Interviewer: The target is the ATP-binding protein of an ABC transporter from Bacilli.

Target sequence: MIKVKNLKFAYKDKEIIRDLNFEFKLGQLYCLVGENGAGKTTLIELILRLKKIQQGEIYFGNQKNMTEEVLENLGIVFQENSLRPRLKVKEELYAYVDLYKVDKEWTEKIIDAFNITPLLNKIGNSLSGGERRRVLMALAFINKPKYVILDEPFTGIDTKLRHQFRTFLDSYVEENQALILFSEHNILECQKYNYHFIFMYDGNFILSGDHKKISTKLNQMNYEFKDLQDLYLEIWRGGQLNEDLIKK

Starting binder: GIDVEKLIRKYYREAKEKGMDFHEYAKIMLHKLFMQGKINVFEYYWLLPEHYMKAKEIEKEENQ

Modelled complex:
């Protein structure tokens, strides 16, 4: 699990994370939804220790620190990821395969899942943004991680490949009892899948669950929405719904 | 910043002096730099295969 306890973070007097408590469980696929400025990227940066935790704690299992064991079990796609500009994709990929002693079957499964074959002989500098994203996704899974954190992983990926990637993520979580947390702006596509959705607003997780849990909670509060897209739009209006969700 | 080749060669020599596998030694030392805040998580993951690939070059130089 990844556990967030009383997490607070402010940048130049602006509160970005307000007092966050949440437990991300193994065997689950979390879709973190919110506008830019809701705190999604800052939360990911704090989890990855890219920003210093000001108050509160973040655990990987029972460990407060990102030990060697945690780092060997972590896969990441984030904007700071880079590929070697003059190295062929296959050379970079197989450096990690050799380093982690990854078996051939898993290596071939990853190459297939992210459609890497046509990219293997290209150098890093020659990749389009979408091609680069595919390679970074493959690298994030090559060591068979227990924890996977992906920042907007579907940006720049065509629709057919996005479906293939979403199918892979679902299978990976189920087969490996892994934890995947990915961020998303656009709920319209994500709502077609049965994720554990987390709605982030103004530094808080104001609503979370699968479709059934979200629908049940809203009905108990006398709210009804056509779909998650309509719910998302109402959350960003910042009206009575948000006040009611923040109340216990 | 960090002169990566100089760092790799330092860790290679230290691992040999200690009788340790170079890749295991490099992981320990890079993790120490990470915990000290001297490199971030992406630099840690980028530098691991860099050490691996460079160690092969160093081994070839010493075997000639």
């Amino acid at each position: 699990m990844i556990k967030v306890k009383n997490l607070k973070f402010a940048y130049k007097d602006k509160e970005i994370i307000r007092d966050l408590n949440f437990e991300f469980k193994l065997g689950q696929l979390y879709c973190l939804v919110g506008e830019n400025g809701a705190g999604k990227t800052t939360l990911i940066e704090l989890i990855l220790r890219l920003k210093k935790i000001q108050q509160g704690e973040i655990y990987f299992g029972n460990q407060k620190n990102m030990t060697e064991e945690v780092l060997e079990n972590l896969g990441i796609v984030f904007q700071e990821n880079s590929l070697r500009p003059r190295l062929k994709v296959k050379e970079e990929l197989y450096a990690y395969v050799d380093l982690y002693k990854v078996d051939k079957e898993w290596t071939e499964k990853i190459i297939d899942a992210f459609n890497i074959t046509p990219l293997l002989n290209k150098i890093g500098n020659s990749l389009s943004g979408g091609e680069r994203r595919r390679v970074l996704m493959a690298l994030a899974f090559i060591n068979k991680p227990k924890y996977v954190i992906l920042d907007e992983p579907f940006t720049g990926i065509d629709t057919k490949l996005r479906h293939q990637f979403r199918t892979f993520l679902d299978s990976y979580v189920e087969e490996n009892q892994a934890l995947i947390l990915f961020s998303e702006h656009n709920i319209l596509e994500c709502q077609k899948y049965n994720y554990h959705f987390i709605f982030m607003y103004d530094g808080n997780f104001i609503l979370s669950g699968d479709h059934k849990k979200i629908s049940t909670k809203l009905n108990q509060m006398n709210y009804e929405f056509k779909d998650l897209q309509d719910l998302y739009l109402e959350i960003w209006r910042g009206g009575q719904l948000n006040e009611d969700l923040i109340k216990k | 910043g960090i002169d990566v080749e100089k760092l790799i060669r330092k860790y290679y020599r230290e691992a040999k002096e200690k009788g340790m596998d170079f890749h295991e030694y490099a992981k320990i030392m890079l993790h120490k730099l990470f915990m000290q805040g001297k490199i971030n998580v992406f630099e840690y993951y980028w530098l691991l295969p860099e050490h691996y690939m460079k160690a092969k070059e160093i081994e070839k130089e010493e075997n000639q």

All structures and binding outcomes here are computed, not measured.

The first round gives the binder isoleucine in place of Val41 and tyrosine in place of Trp46. What happens?

Designer: Val41 touches target Leu50 and Ile76, while Trp46 lies against target Arg84, with a backbone hydrogen bond. Predicted affinity is about the same, so neither mutation stays. Isoleucine also reaches target Leu48 and Leu71, and tyrosine keeps the Arg84 contacts.

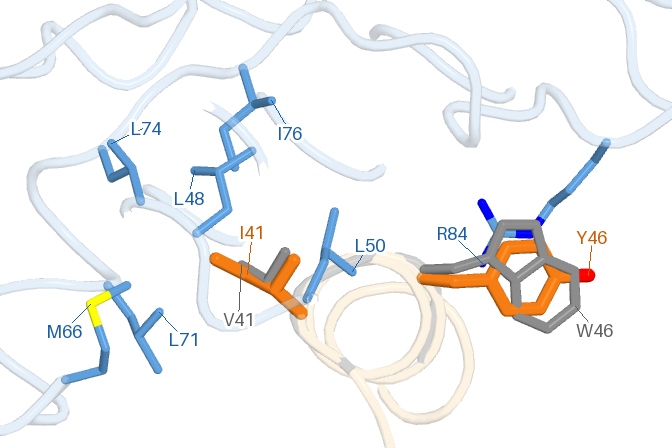
Isoleucine in place of Val41 and tyrosine in place of Trp46 near target Leu50, Ile76 and Arg84, with old side chains gray, new ones orange and target residues blue. Here and below, any dashes link polar atoms that lie close in one sampled model; the text goes by what most predictions agree on, which may be fewer bonds.

Interviewer: What about tyrosine in place of Asn40, with lysine in place of Glu50?

Designer: Asn40, in a binder loop, touches target Leu50; Glu50 forms a salt bridge with target Arg84. The modelled interaction gets much weaker, and both are dropped. No reliable binding arrangement emerges. Lysine may repel Arg84, but the tyrosine could also be responsible.

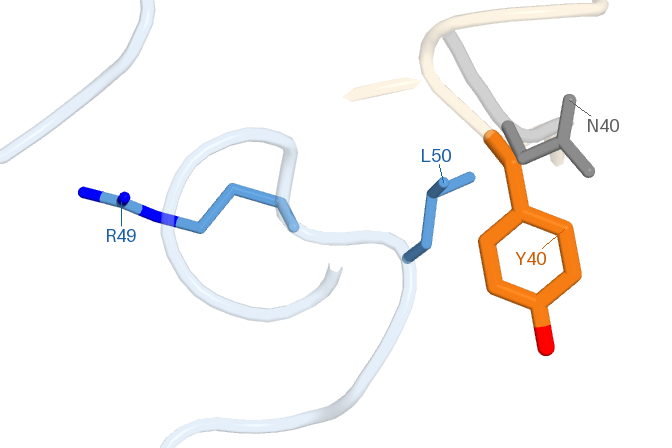
Tyrosine in place of Asn40, near target Arg49 and Leu50.

Interviewer: And leucine in place of Pro49?

Designer: Pro49, in the binder's third helix, touches only target Tyr96. Predicted affinity is higher, and this becomes the current lead. Leucine contacts target Arg84, Ala95, Tyr96 and Leu99, probably burying more nonpolar surface while suiting a helix better. Binder Tyr52 gains a hydrogen bond to target Asp98's backbone, though binder Ile28 and Tyr45 lose some contacts.

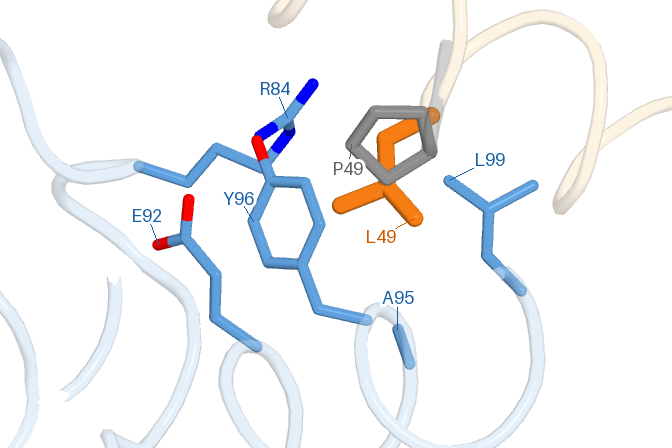
Leucine in place of Pro49, near target Arg84, Ala95, Tyr96 and Leu99.

Interviewer: How does phenylalanine in place of Tyr45 compare with the current lead?

Designer: Tyr45 rests on target Leu71 and hydrogen-bonds to its backbone. The modelled interaction holds steady, so tyrosine stays. Phenylalanine loses the bond but touches target Leu71 and Leu74, suggesting the hydroxyl is dispensable.

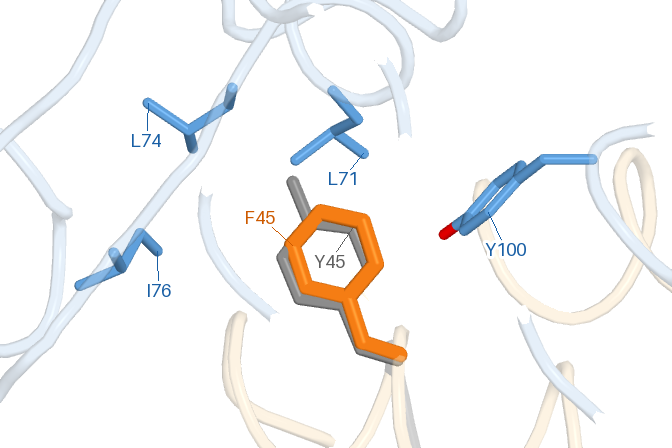
Phenylalanine in place of Tyr45, near target Leu71 and Leu74.

Interviewer: Suppose that mutation comes with phenylalanine in place of Tyr52?

Designer: Tyr52 hydrogen-bonds to target Asp98 and lies against Asp98 and Leu99. Predicted affinity hardly moves, and neither is kept. Both rings lose their hydrogen bonds but still meet the same target residues.

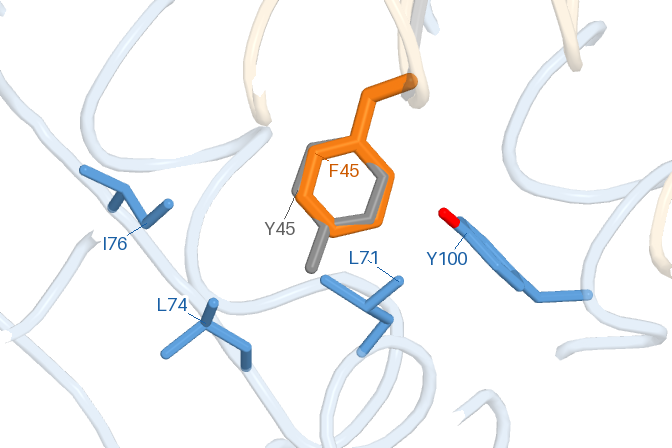
Phenylalanine in place of Tyr45, near target Leu71 and Ile76.

Interviewer: And phenylalanine in place of Tyr52 alone?

Designer: This isolates the hydroxyl facing target Asp98. Predicted affinity is again similar, and Tyr52 remains. The ring still covers Asp98 and Leu99, so the hydrogen bonds apparently add little, perhaps because water makes comparable ones.

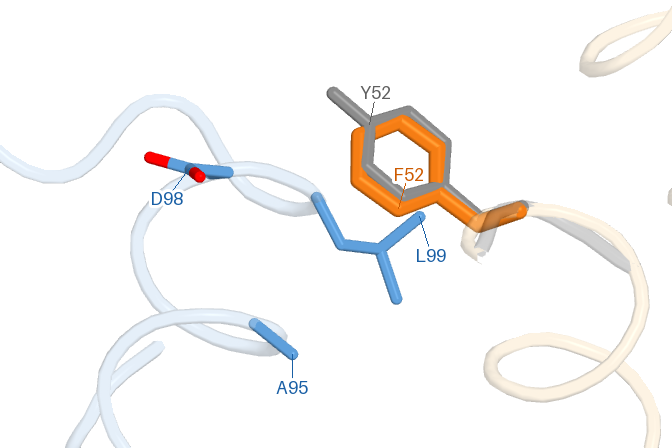
Phenylalanine in place of Tyr52, near target Asp98 and Leu99.

Interviewer: What does histidine in place of Lys56 do?

Designer: Lys56 forms a salt bridge with target Asp98. The modelled interaction is essentially unchanged, so lysine stays. Histidine makes no lasting target contact, which suggests the bridge contributes little.

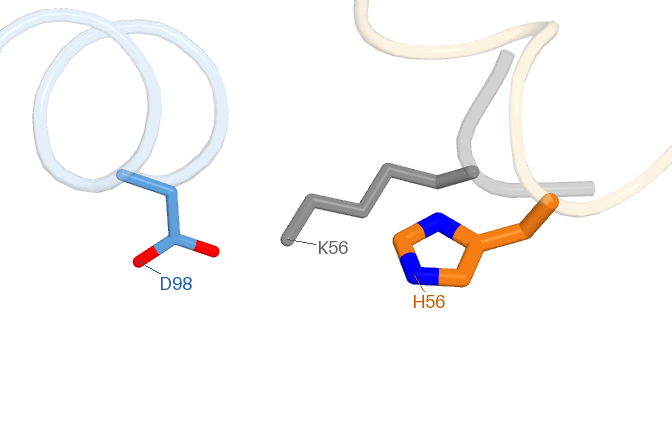
Histidine in place of Lys56, near target Asp98.

Interviewer: How about arginine in place of Lys27?

Designer: Lys27, in the binder's second helix, pairs with target Glu72. Predicted affinity stays level, and the current lead stands. Arginine bridges both target Glu68 and Glu72, but the added pairing may only repay the cost of shedding water.

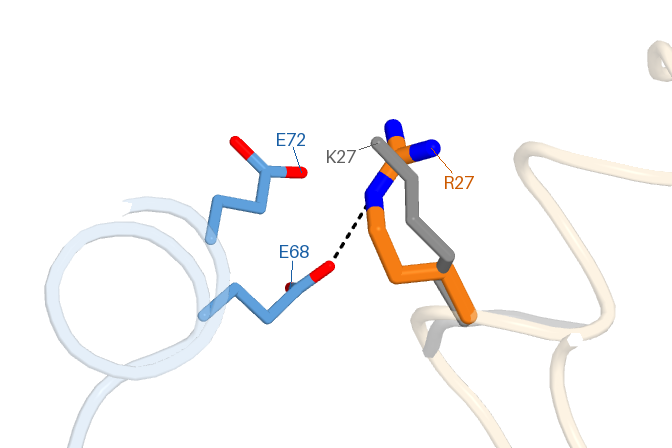
Arginine in place of Lys27, near target Glu68 and Glu72.

Interviewer: And aspartate in place of Glu50?

Designer: Glu50 lies against target Arg84 and pairs with its charge. The modelled interaction is comparable, so glutamate remains. The shorter aspartate loses the packing but keeps the salt bridge, so either acid seems adequate.

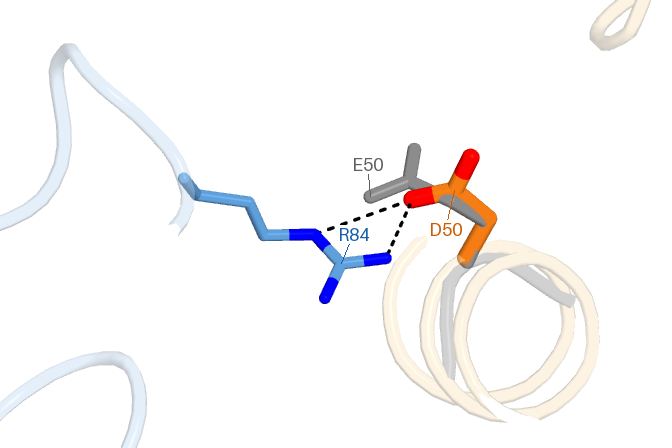
Aspartate in place of Glu50, near target Arg84.

Interviewer: What follows from arginine in place of Tyr52?

Designer: Tyr52 meets target Asp98 and Leu99. Predicted affinity is about the same, and arginine is not adopted. It forms a salt bridge with Asp98 and still touches Leu99, plausibly an even trade for the tyrosine's contacts.

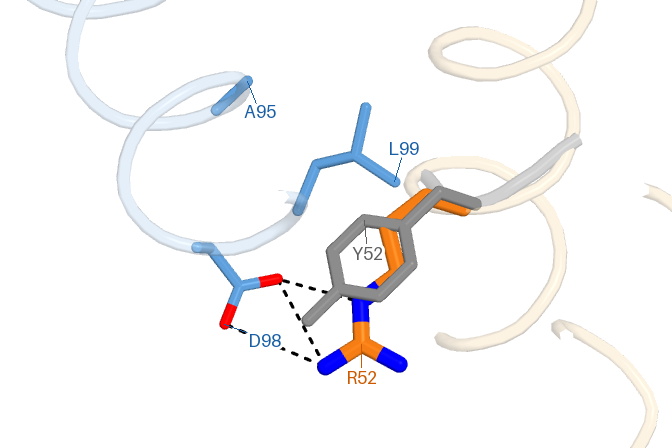
Arginine in place of Tyr52, near target Asp98 and Leu99.

Interviewer: What about threonine in place of Phe34, with histidine in place of Asn40?

Designer: Phe34 rests on target Met66 and Leu71, and Asn40 on target Leu50. The modelled interaction gets weaker, so both are discarded. Histidine still touches Leu50, but the small threonine has no stable target contact. Lost hydrophobic packing is the likely cause, though neither mutation is tested alone.

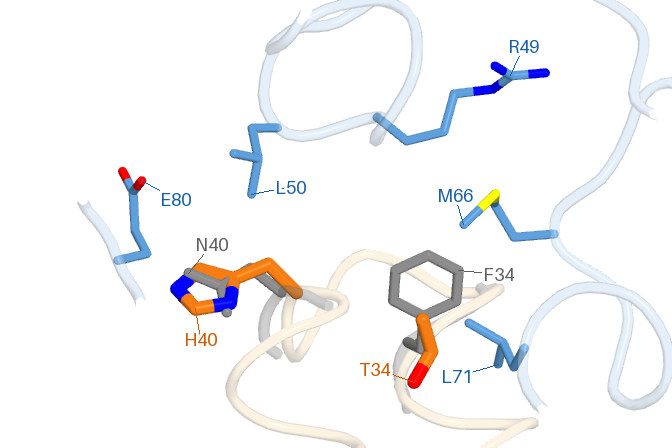
Threonine in place of Phe34 and histidine in place of Asn40, near target Leu50, Met66 and Leu71.

Interviewer: And arginine in place of Lys27 together with phenylalanine in place of Tyr45?

Designer: The originals contact target Glu72 and Leu71, respectively. Predicted affinity shows no real change, and neither is carried forward. Arginine bridges only Glu72 here, while phenylalanine touches target Leu71 and Leu74. These two neutral mutations stay neutral together.

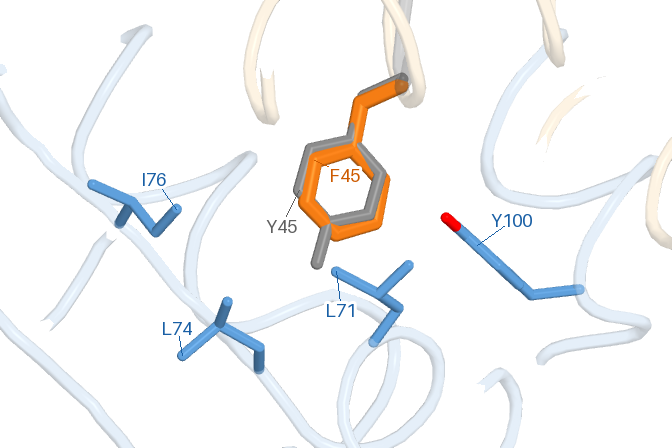
Phenylalanine in place of Tyr45, near target Leu71 and Leu74.

Interviewer: How does the round with phenylalanine in place of Leu49 and aspartate in place of Tyr52 go?

Designer: Leu49 sits among target Arg84, Ala95, Tyr96 and Leu99, and Tyr52 bonds to target Asp98. Predicted affinity is lower, so both are dropped. Phenylalanine trades Leu99 for target Glu92, and binder Glu50 and Met53 stop packing against Arg84. Aspartate puts a negative charge beside Asp98. Crowding, repulsion or both could explain the loss.

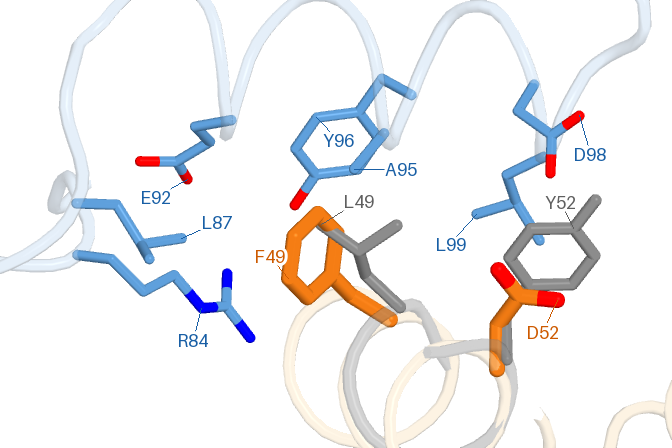
Phenylalanine in place of Leu49 and aspartate in place of Tyr52, near target Arg84, Glu92, Asp98 and Leu99.

Interviewer: What about methionine in place of Phe42?

Designer: Phe42 contacts target Leu50, Ile76, Phe78, Glu80 and Asn81. The modelled interaction stays much the same, and Phe42 remains. Methionine keeps all but Glu80, so a flexible nonpolar chain apparently serves as well as a ring.

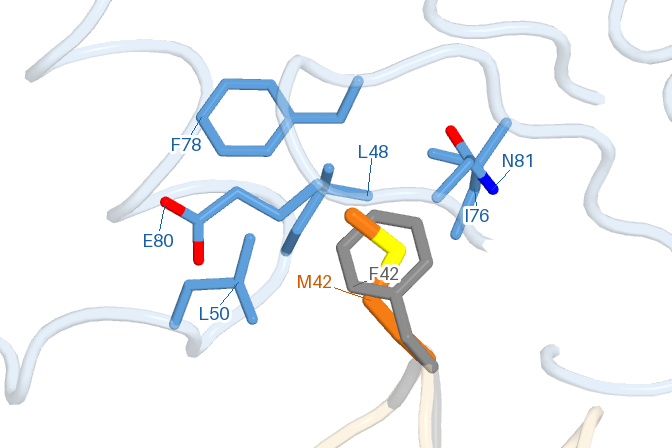
Methionine in place of Phe42, near target Leu50, Ile76 and Phe78.

Interviewer: And isoleucine in place of Lys56?

Designer: Lys56 still pairs with target Asp98. Predicted affinity barely shifts, leaving the current lead in place. Like histidine, isoleucine finds no consistent partner, further evidence that this salt bridge is optional.

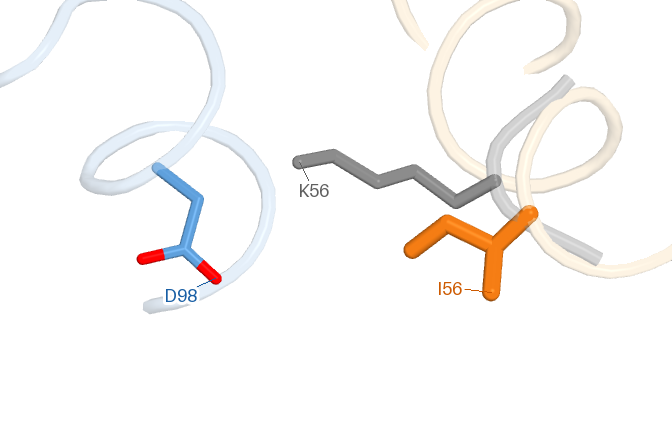
Isoleucine in place of Lys56, near target Asp98.

Interviewer: What does phenylalanine in place of Ile28 do?

Designer: Ile28 only grazes target Glu68. The modelled interaction is no different to speak of, so isoleucine stays. The ring also just brushes Glu68, and its bulk seems to find no surface to use.

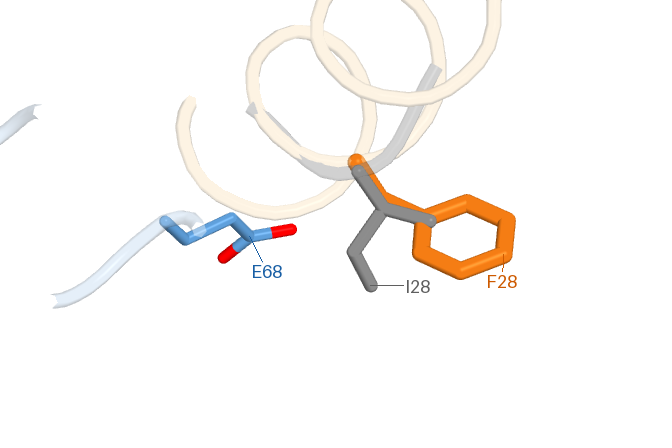
Phenylalanine in place of Ile28, near target Glu68.

Interviewer: How about leucine in place of Tyr44?

Designer: Tyr44 leans on target Leu71. Predicted affinity holds level, and tyrosine is retained. Leucine touches Leu71 too, suggesting that nonpolar contact is enough here.

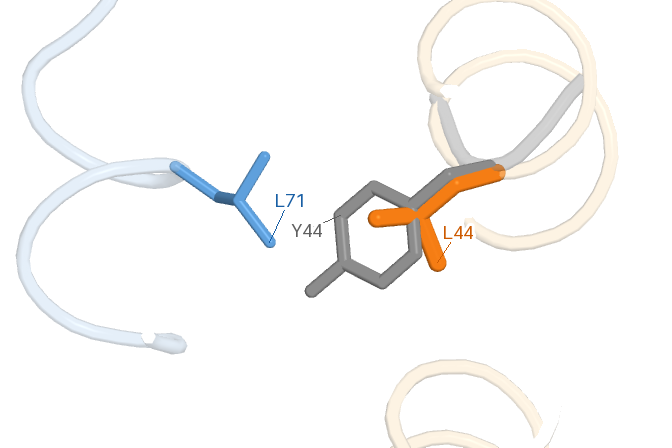
Leucine in place of Tyr44, near target Leu71.

Interviewer: And phenylalanine in place of His23, with isoleucine in place of Val41?

Designer: His23 touches target Leu99, and in the current lead Val41 touches only target Ile76. The modelled interaction gets stronger, and both are kept. Phenylalanine offers Leu99 a less polar ring, while isoleucine reaches target Leu48, Leu50, Leu71 and Ile76. Better hydrophobic packing is plausible, but neither earns sole credit: the same isoleucine brought no gain in the first round, with a different companion and background.

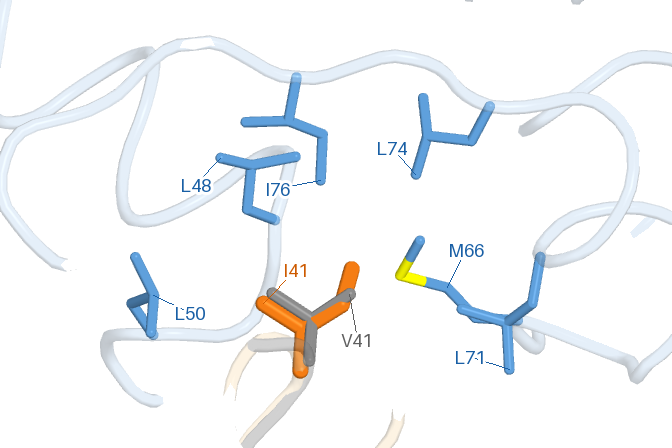
Isoleucine in place of Val41, near target Leu48, Leu50, Leu71 and Ile76.

Interviewer: Which design comes out best?

Designer: The one carrying Phe23, Ile41 and Leu49, with a predicted affinity far higher than the starting binder's.

Final binder: GIDVEKLIRKYYREAKEKGMDFFEYAKIMLHKLFMQGKINIFEYYWLLLEHYMKAKEIEKEENQ

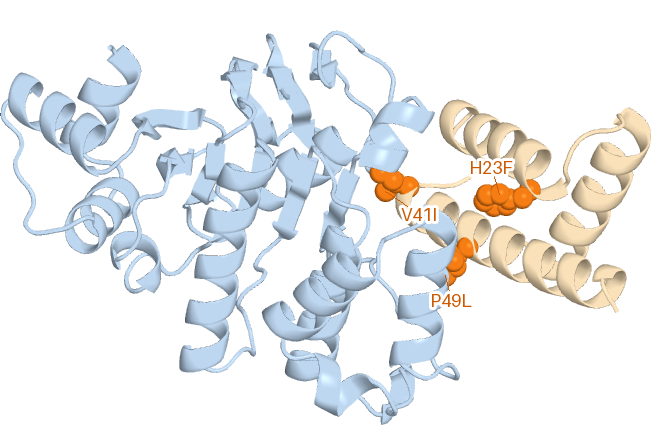
The final complex, target pale blue and binder pale orange, with side chains that differ from the start as orange spheres.

Interviewer: What does this target want from a binder?

Designer: The predictions favor nonpolar contact in two regions. Binder Phe34, Ile41, Phe42, Tyr44 and Tyr45 cover the patch around target Leu50, Met66, Leu71 and Ile76. Methionine is tolerated at 42, leucine at 44 and phenylalanine at 45. Binder Leu49, the clearest single gain, meets target Ala95, Tyr96 and Leu99, with Phe23 also against Leu99. Nearby, an aromatic at binder position 46 and an acid at 50 suit target Arg84, and 52 accepts an aromatic or arginine facing target Asp98.

Adding a salt bridge at binder position 27 or removing one at 56 changes little. The predictions argue against lysine at 50, aspartate at 52, a small polar residue at 34, and rings at 40 or 49, although each was tried only alongside another mutation.